# Mutating a nanobody against an AlpA family phage regulatory protein

The target is an AlpA family phage regulatory protein from Pseudomonadota: MSASQSIGPLLRRPEVERETGLSRSSIYARMELGTFPRPRRIGLRAVAWPAAEVEAWKAQQPIA

The starting nanobody, numbered sequentially along its chain: QVQLQESGGGLVQAGGSLRLSCAASGRTSSINAVGWFRQAPGKEREFVATVVLKISLTVYADFVKGRFTLSRDNAKNMVYLQMNSLKPEDTAVYYCGAMIRALSLDEPGDYDYWGQGTQVTVSS

Predicted starting complex, target first:
Amino acid sequence: MSASQSIGPLLRRPEVERETGLSRSSIYARMELGTFPRPRRIGLRAVAWPAAEVEAWKAQQPIA
Amino acid sequence: QVQLQESGGGLVQAGGSLRLSCAASGRTSSINAVGWFRQAPGKEREFVATVVLKISLTVYADFVKGRFTLSRDNAKNMVYLQMNSLKPEDTAVYYCGAMIRALSLDEPGDYDYWGQGTQVTVSS
């Protein structure tokens, strides 16, 4: 896997938690269910999410 | 269900330009993103560019380097890919895809609907 970011700036998990309001466990559960985007590998043991994908997910959430 | 139809492909000399169109029909209000991918013979489908429709956010693959520009006409449910400074390496079948759920924008497996593709051939 290339180390380059093909689709813009990346967010680490704490940033994703802040941006979405989701807990760590909720993010990973949603990934398993196919209802949250999977991250990019940015190192041997490091992952991050493209900000664009997090914004798209936020935009798709219904108004309560 | 969503139907997509690409157009605008053709033969062009290196350095030239083409504009691809992706026409969407059906339940278009359900679409999260429309993306362009390309596939050369014997290779996997490669991400080119996508737009997240609700927020008009456009992302591009690194190899694009400003040569391609996405735009759209919401009234006509059209997404356009303006391709400038074309190189022989850009030769491929170009597909537009539509993503319903907000997943990975550069992963073809996360797109739910696809057009039939349009051939782009760039001669040296």
């Amino acid at each position: 896997m290339s180390a380059s970011q093909s689709i813009g700036p990346l967010l680490r998990r704490p940033e994703v938690e802040r941006e979405t309001g989701l807990s760590r466990s909720s993010i990973y559960a949603r990934m398993e269910l196919g209802t949250f985007p999977r991250p990019r590998r940015i190192g041997l043991r490091a992952v991050a999410w493209p900000a664009a994908e997090v914004e798209a997910w936020k935009a798709q959430q219904p108004i309560a | 269900q969503v139907q997509l139809q690409e157009s605008g492909g053709g033969l062009v000399q290196a350095g030239g330009s083409l504009r691809l169109s992706c026409a969407a029909s059906g339940r278009t209000s359900s679409i999260n993103a429309v993306g362009w991918f390309r596939q050369a013979p014997g290779k996997e489908r490669e991400f080119v560019a996508t737009v997240v429709l609700k927020i008009s956010l456009t992302v591009y693959a690194d190899f694009v380097k400003g040569r391609f520009t996405l735009s759209r006409d919401n009234a006509k449910n059209m997404v356009y890919l303006q391709m400038n400074s074309l190189k022989p390496e850009d030769t491929a079948v170009y597909y537009c895809g539509a993503m319903i759920r907000a997943l990975s924008l550069d992963e073809p497996g996360d797109y739910d609907y696809w057009g039939q593709g349009t051939q782009v051939t760039v001669s040296s």

None of these binders has been made or tested, and all structures and binding effects are computed predictions.

1. One would expect the variant carrying N32I in CDR1 and A102M and L105N in CDR3 to bind far more weakly than the starting design, the first reference. In that design, binder N32 only grazes target A56 and Q60. Binder A102 rests on target A56 and W57 and hydrogen-bonds through its backbone to Q60, while binder L105 lies against target A52 and E53, with a backbone hydrogen bond to E53. The variant cannot be placed reliably on the target. A polar asparagine may be a poor substitute for the leucine, but no single mutation can be blamed.

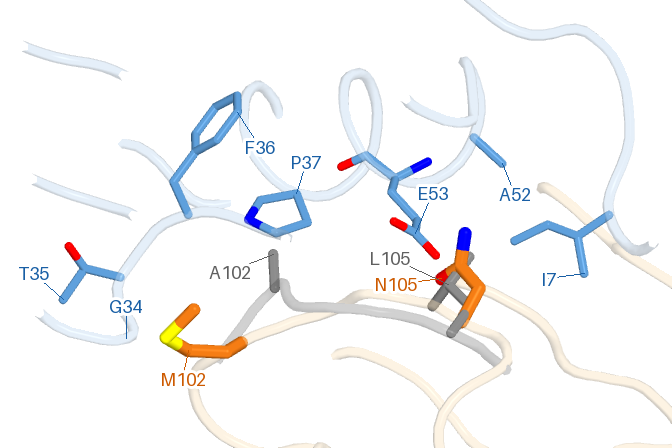
A102M and L105N overlaid on the reference pose near target F36, A52 and E53, with old side chains gray, new ones orange and target residues blue. The close-ups each come from a single predicted structure, whose polar contacts are dashed; the text follows the consensus of the predictions, so the two can differ.

2. The next variant places L57R in the binder's CDR2; predicted affinity falls far below that of the reference. The leucine sits against A52 in a target helix, and with arginine the model finds no dependable binding arrangement. Alanine offers only a methyl group, so this spot probably suits a compact, nonpolar partner better than a long, charged one.

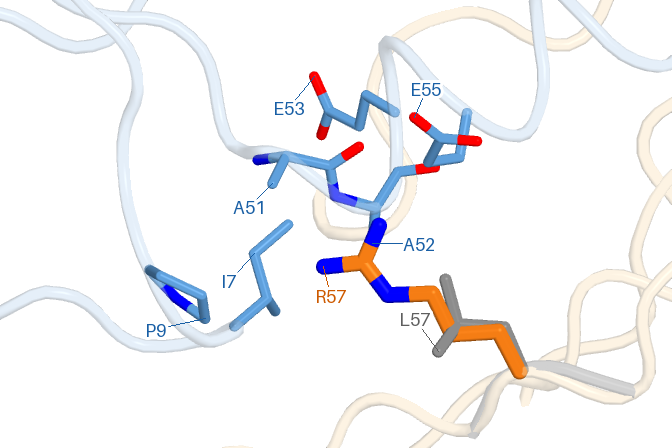
L57R overlaid on the reference pose, with target I7, A52, E53 and E55.

3. Consider A102I by itself. It is predicted to help binding. Isoleucine keeps the alanine's contacts with target A56 and W57 and its backbone hydrogen bond to Q60, and now presses against Q60 as well. The larger hydrophobic side chain plausibly covers this stretch of helix more fully. Elsewhere, binder N32 and S104 gain hydrogen bonds to target Q60 and R40, respectively, and binder I55 meets target A59. Hydrogen bonds are lost between binder K54 and the target A59 backbone, and between the binder I100 backbone and target Q60. This variant becomes the reference.

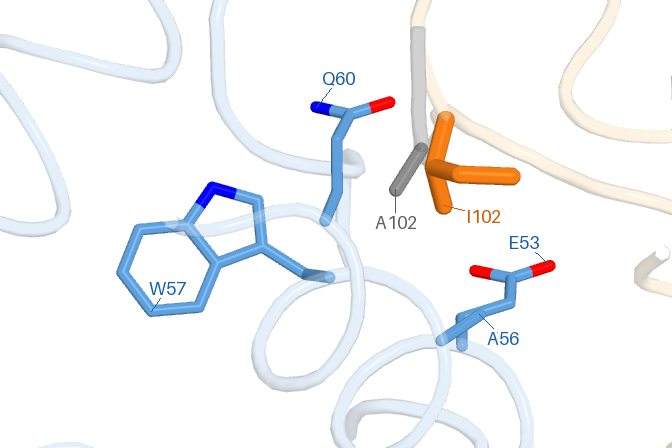
A102I beside target E53, A56, W57 and Q60.

4. Compared with the new reference, the L105M variant is expected to bind more weakly. Methionine reproduces the leucine's packing against target A52 and E53 and its backbone hydrogen bond to E53, so the local contacts do not explain the decline. The cost may lie in shifts elsewhere. Although binder L103 gains contact with target G34 and P37, binder I102 leaves target W57, and the hydrogen bonds from binder N32 to target Q60 and binder S104 to target R40 disappear. Leucine stays.

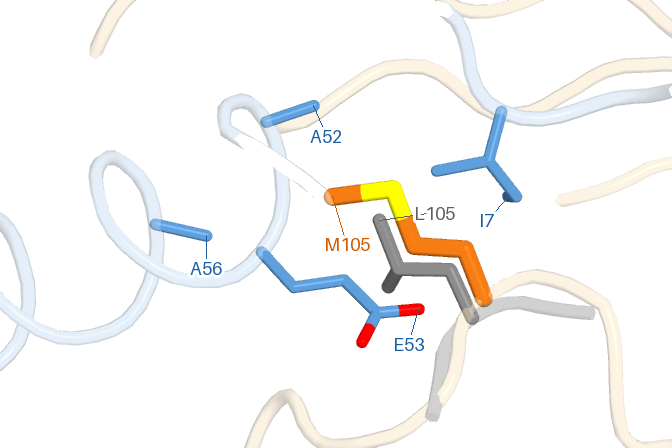
L105M beside target I7, A52, E53 and A56.

5. With K54T in CDR2, computed affinity decreases relative to the reference. The lysine only brushes target A59 and Q60, and the threonine brushes A59 alone. Its neighbours lose more: binder N32 no longer hydrogen-bonds to target Q60, and binder I55 comes away from target A59. This suggests that a residue with little direct contact can still help position those around it. Lysine is retained.

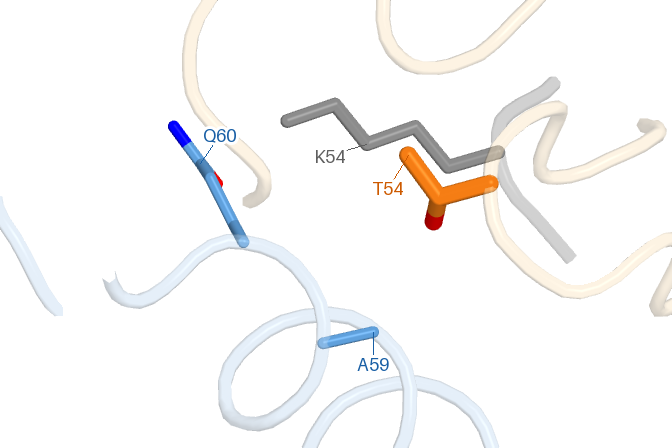
K54T beside target A59 and Q60.

6. Now take S104T in CDR3. It is predicted to hurt binding severely. The serine hydrogen-bonds to R40 on a target strand, whereas the threonine variant yields no trustworthy model of the complex. Threonine keeps the hydroxyl but branches next to the backbone, which might disturb the shape of the loop. Without a reliable structure that remains a guess, and the reference is unchanged.

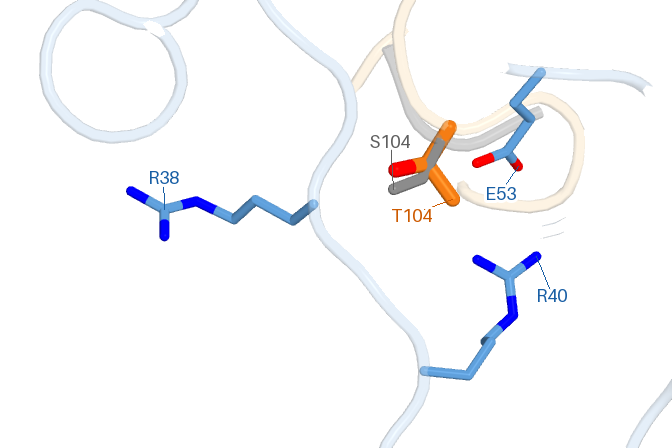
S104T beside target R38, R40 and E53.

7. A variant combining N32L, M99Q and S104R is expected to bind more tightly than the reference. Binder L32 replaces the asparagine's hydrogen bond to target Q60 with packing against the same residue. Binder position 99, in CDR3, has no consistent contact as either methionine or glutamine. Binder R104 gives up the serine's hydrogen bond to target R40 and instead lies along target R38, R40 and E53. Binder K54 recovers its hydrogen bond to the target A59 backbone, while binder I102 loses its backbone hydrogen bond to target Q60 and binder L105 leaves target A52. This comparison cannot divide the credit, and all three mutations pass into the new reference.

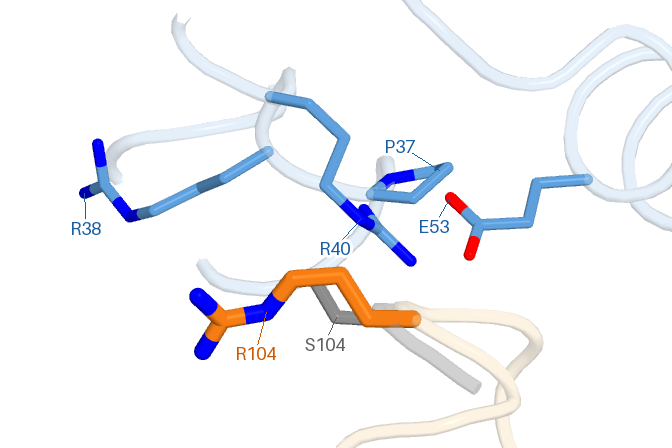
S104R beside target P37, R38, R40 and E53.

8. The following variant carries R104P; modelled affinity drops far below that of the reference. Proline sits against target P37 and R38 but does not reach R40 or E53 as arginine does. Binder D110 gains a salt bridge to target R38, yet packing is lost between binder L103 and target F36, and between binder framework residue D62 and target S6. Proline's short reach and constrained backbone could both contribute. Arginine stays.

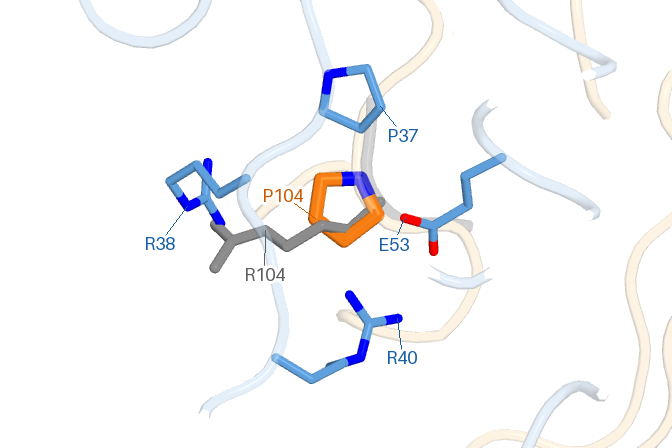
R104P beside target P37, R38, R40 and E53.

9. Consider the reversion R104S. It is predicted to weaken binding greatly. Where arginine lies against target R38, R40 and E53, serine makes only glancing contact with these residues and with P37. Because binder L32 and Q99 are still present, this variant isolates position 104 and shows that the reference depends on the arginine. Its length probably lets it span the patch, and its charge may suit target E53, although no salt bridge is modelled. The reference stands.

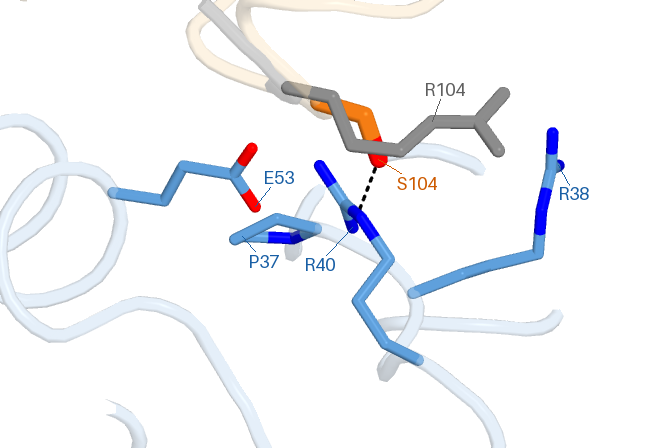
R104S beside target P37, R38, R40 and E53.

10. One would expect the variant with L32Q, V52W and I102E to bind far more weakly than the reference. Beforehand, binder L32 rests on target Q60, binder V52 in CDR2 on target A56, and binder I102 on target A56, W57 and Q60. Afterwards, no convincing complex emerges. Tryptophan may crowd the helix, and glutamate puts a charge against a largely nonpolar surface, but these effects cannot be separated from each other or from that of the glutamine. None of the mutations is kept.

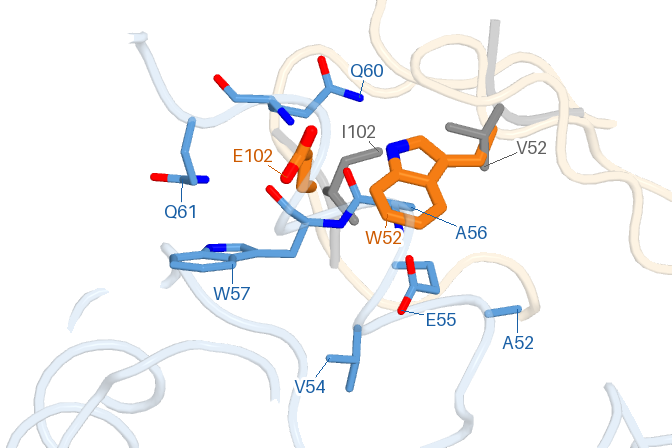
I102E and V52W overlaid on the reference pose, near target A52, A56, W57 and Q60.

11. With the reversion I102A, predicted affinity decreases relative to the reference. Of the isoleucine's packing partners, target A56, W57 and Q60, alanine keeps only W57. It restores the backbone hydrogen bond to Q60, and binder K54 and L105 settle against target A59 and A52, respectively, but these gains evidently do not compensate. As in variant 3, broader coverage of the helix appears to be what counts. Isoleucine remains.

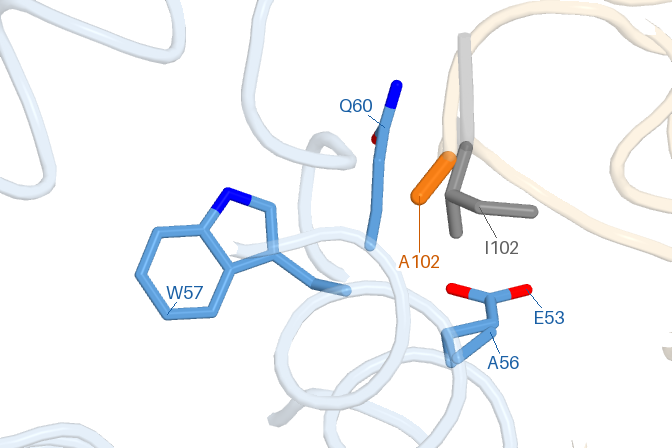
I102A beside target E53, A56, W57 and Q60.

12. Turn to L57Y. It is predicted to harm binding substantially. Tyrosine preserves the leucine's contact with target A52 and adds a hydrogen bond to the backbone of target I7, so the contacts do not account for the result. Taken with L57R, it suggests that this position accepts larger, more polar side chains poorly. An extra hydrogen bond does not guarantee a better design, and leucine is kept.

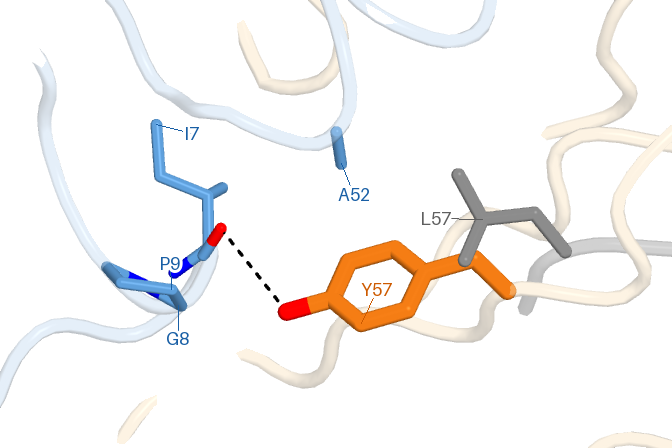
L57Y beside target I7, G8, P9 and A52.

13. The variant combining L57D, R104E and L105F is expected to bind far more weakly than the reference. It alters the binder leucine that meets target A52, the arginine that spans target R38, R40 and E53, and the leucine that packs and hydrogen-bonds with target E53. The model cannot settle on a bound structure. Aspartate brings charge to a nonpolar contact, glutamate might be repelled by target E53 despite the nearby arginines, and phenylalanine may fit poorly. Any of these could be responsible, and all are discarded.

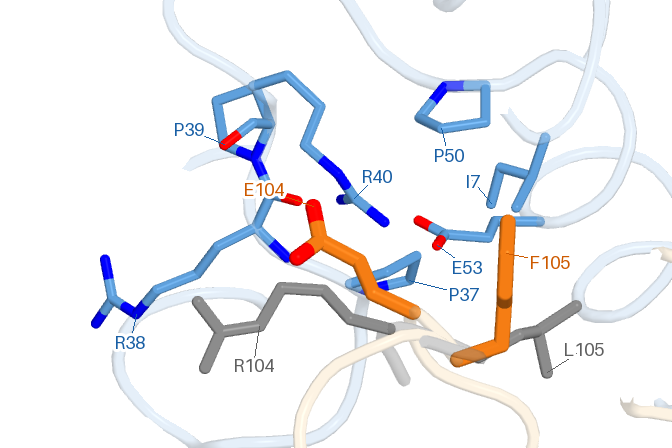
R104E and L105F overlaid on the reference pose, near target I7, R38, R40 and E53.

14. The next variant has V59T in CDR2; computed affinity is lower than that of the reference. Both side chains touch I7 in the target's N-terminal loop, and binder L105 even gains contact with target I7 and A52. Threonine has nearly the shape of valine but exchanges a methyl for a hydroxyl, so the likely cost is a polar group held against a hydrophobic side chain. Valine stays.

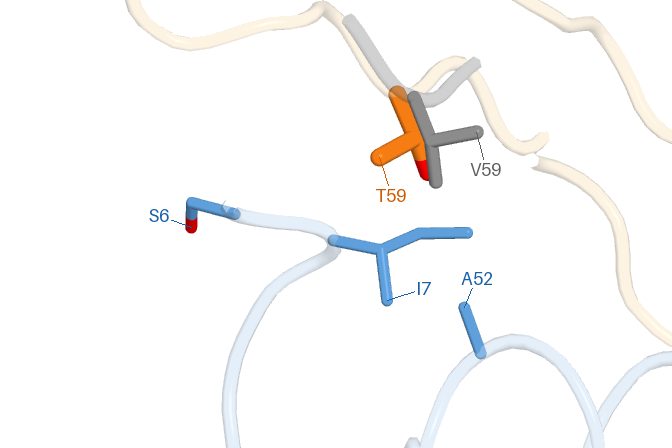
V59T beside target S6, I7 and A52.

15. Consider L105M again, now in the presence of binder L32, Q99 and R104. It is predicted to improve binding. In this reference the leucine touches only target E53. Methionine keeps that packing and the backbone hydrogen bond and also reaches target A52, while binder D106 loses contact with target I7. In variant 4, where the same mutation was unfavourable, leucine already touched A52. The flexible methionine may therefore help by recovering a contact that the intervening mutations removed. This variant becomes the reference.

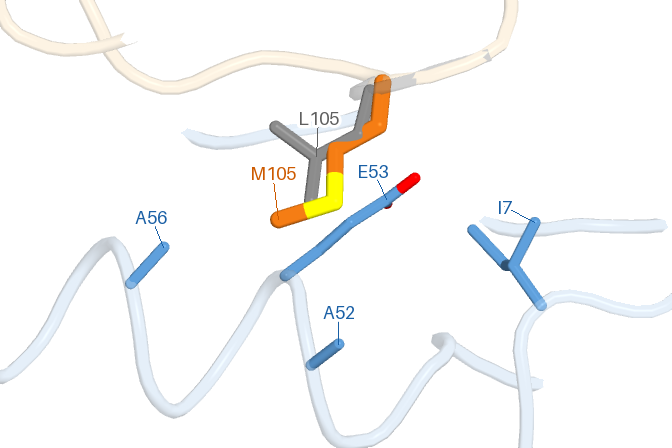
L105M beside target I7, A52, E53 and A56.

16. One would expect the V59W variant to bind more weakly than the reference. Valine touches only target I7, whereas tryptophan spreads across target S6, I7, P50 and E53. However, binder framework residue F47 loses target I7, and binder M105 loses target A52. The large ring seems to make its contacts at the expense of its neighbours, and valine is retained.

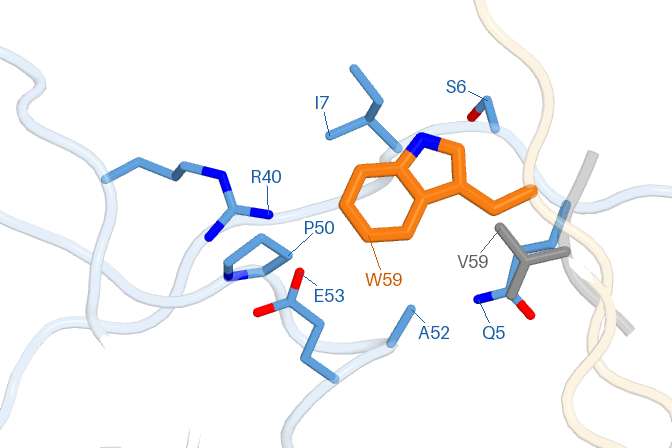
V59W beside target S6, I7, P50, A52 and E53.

The best design overall is variant 15, which carries N32L, M99Q, A102I, S104R and L105M. It is predicted to bind far better than the starting nanobody, and its interface is modelled with confidence.

Its sequence is: QVQLQESGGGLVQAGGSLRLSCAASGRTSSILAVGWFRQAPGKEREFVATVVLKISLTVYADFVKGRFTLSRDNAKNMVYLQMNSLKPEDTAVYYCGAQIRILRMDEPGDYDYWGQGTQVTVSS

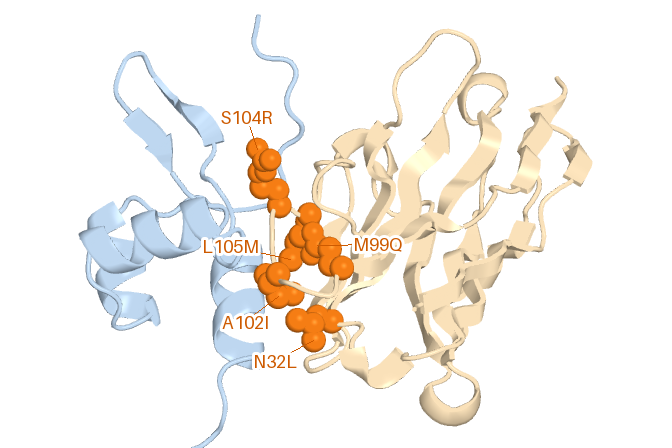
The whole final complex, with the target pale blue, the binder pale orange and side chains that differ from the start shown as orange spheres.

Against this target, the predictions favor nonpolar coverage of the helix running from A52 to Q60, with CDR3 doing much of the work. Binder position 102 prefers isoleucine to alanine over target A56, W57 and Q60. Position 104 prefers a long arginine reaching target R38 and E53. Position 105 suits a hydrophobic residue that meets both target A52 and E53, with the choice of leucine or methionine depending on the rest of the binder. In CDR2, the favored residues are leucine at 57 against target A52, valine at 59 against target I7, and lysine at 54 beside target A59.

Other binder contacts support the final model but are not tested individually: L32 with target Q60, V52 with A56, R101 with the G34 backbone, L103 with G34 and F36, and the salt bridge from D106 to R40. On the binder, the predictions argue against arginine or tyrosine at 57, threonine at 54, a polar or bulky residue at 59, and short side chains or proline at 104. They favor side chains that fit their own patch without displacing their neighbours.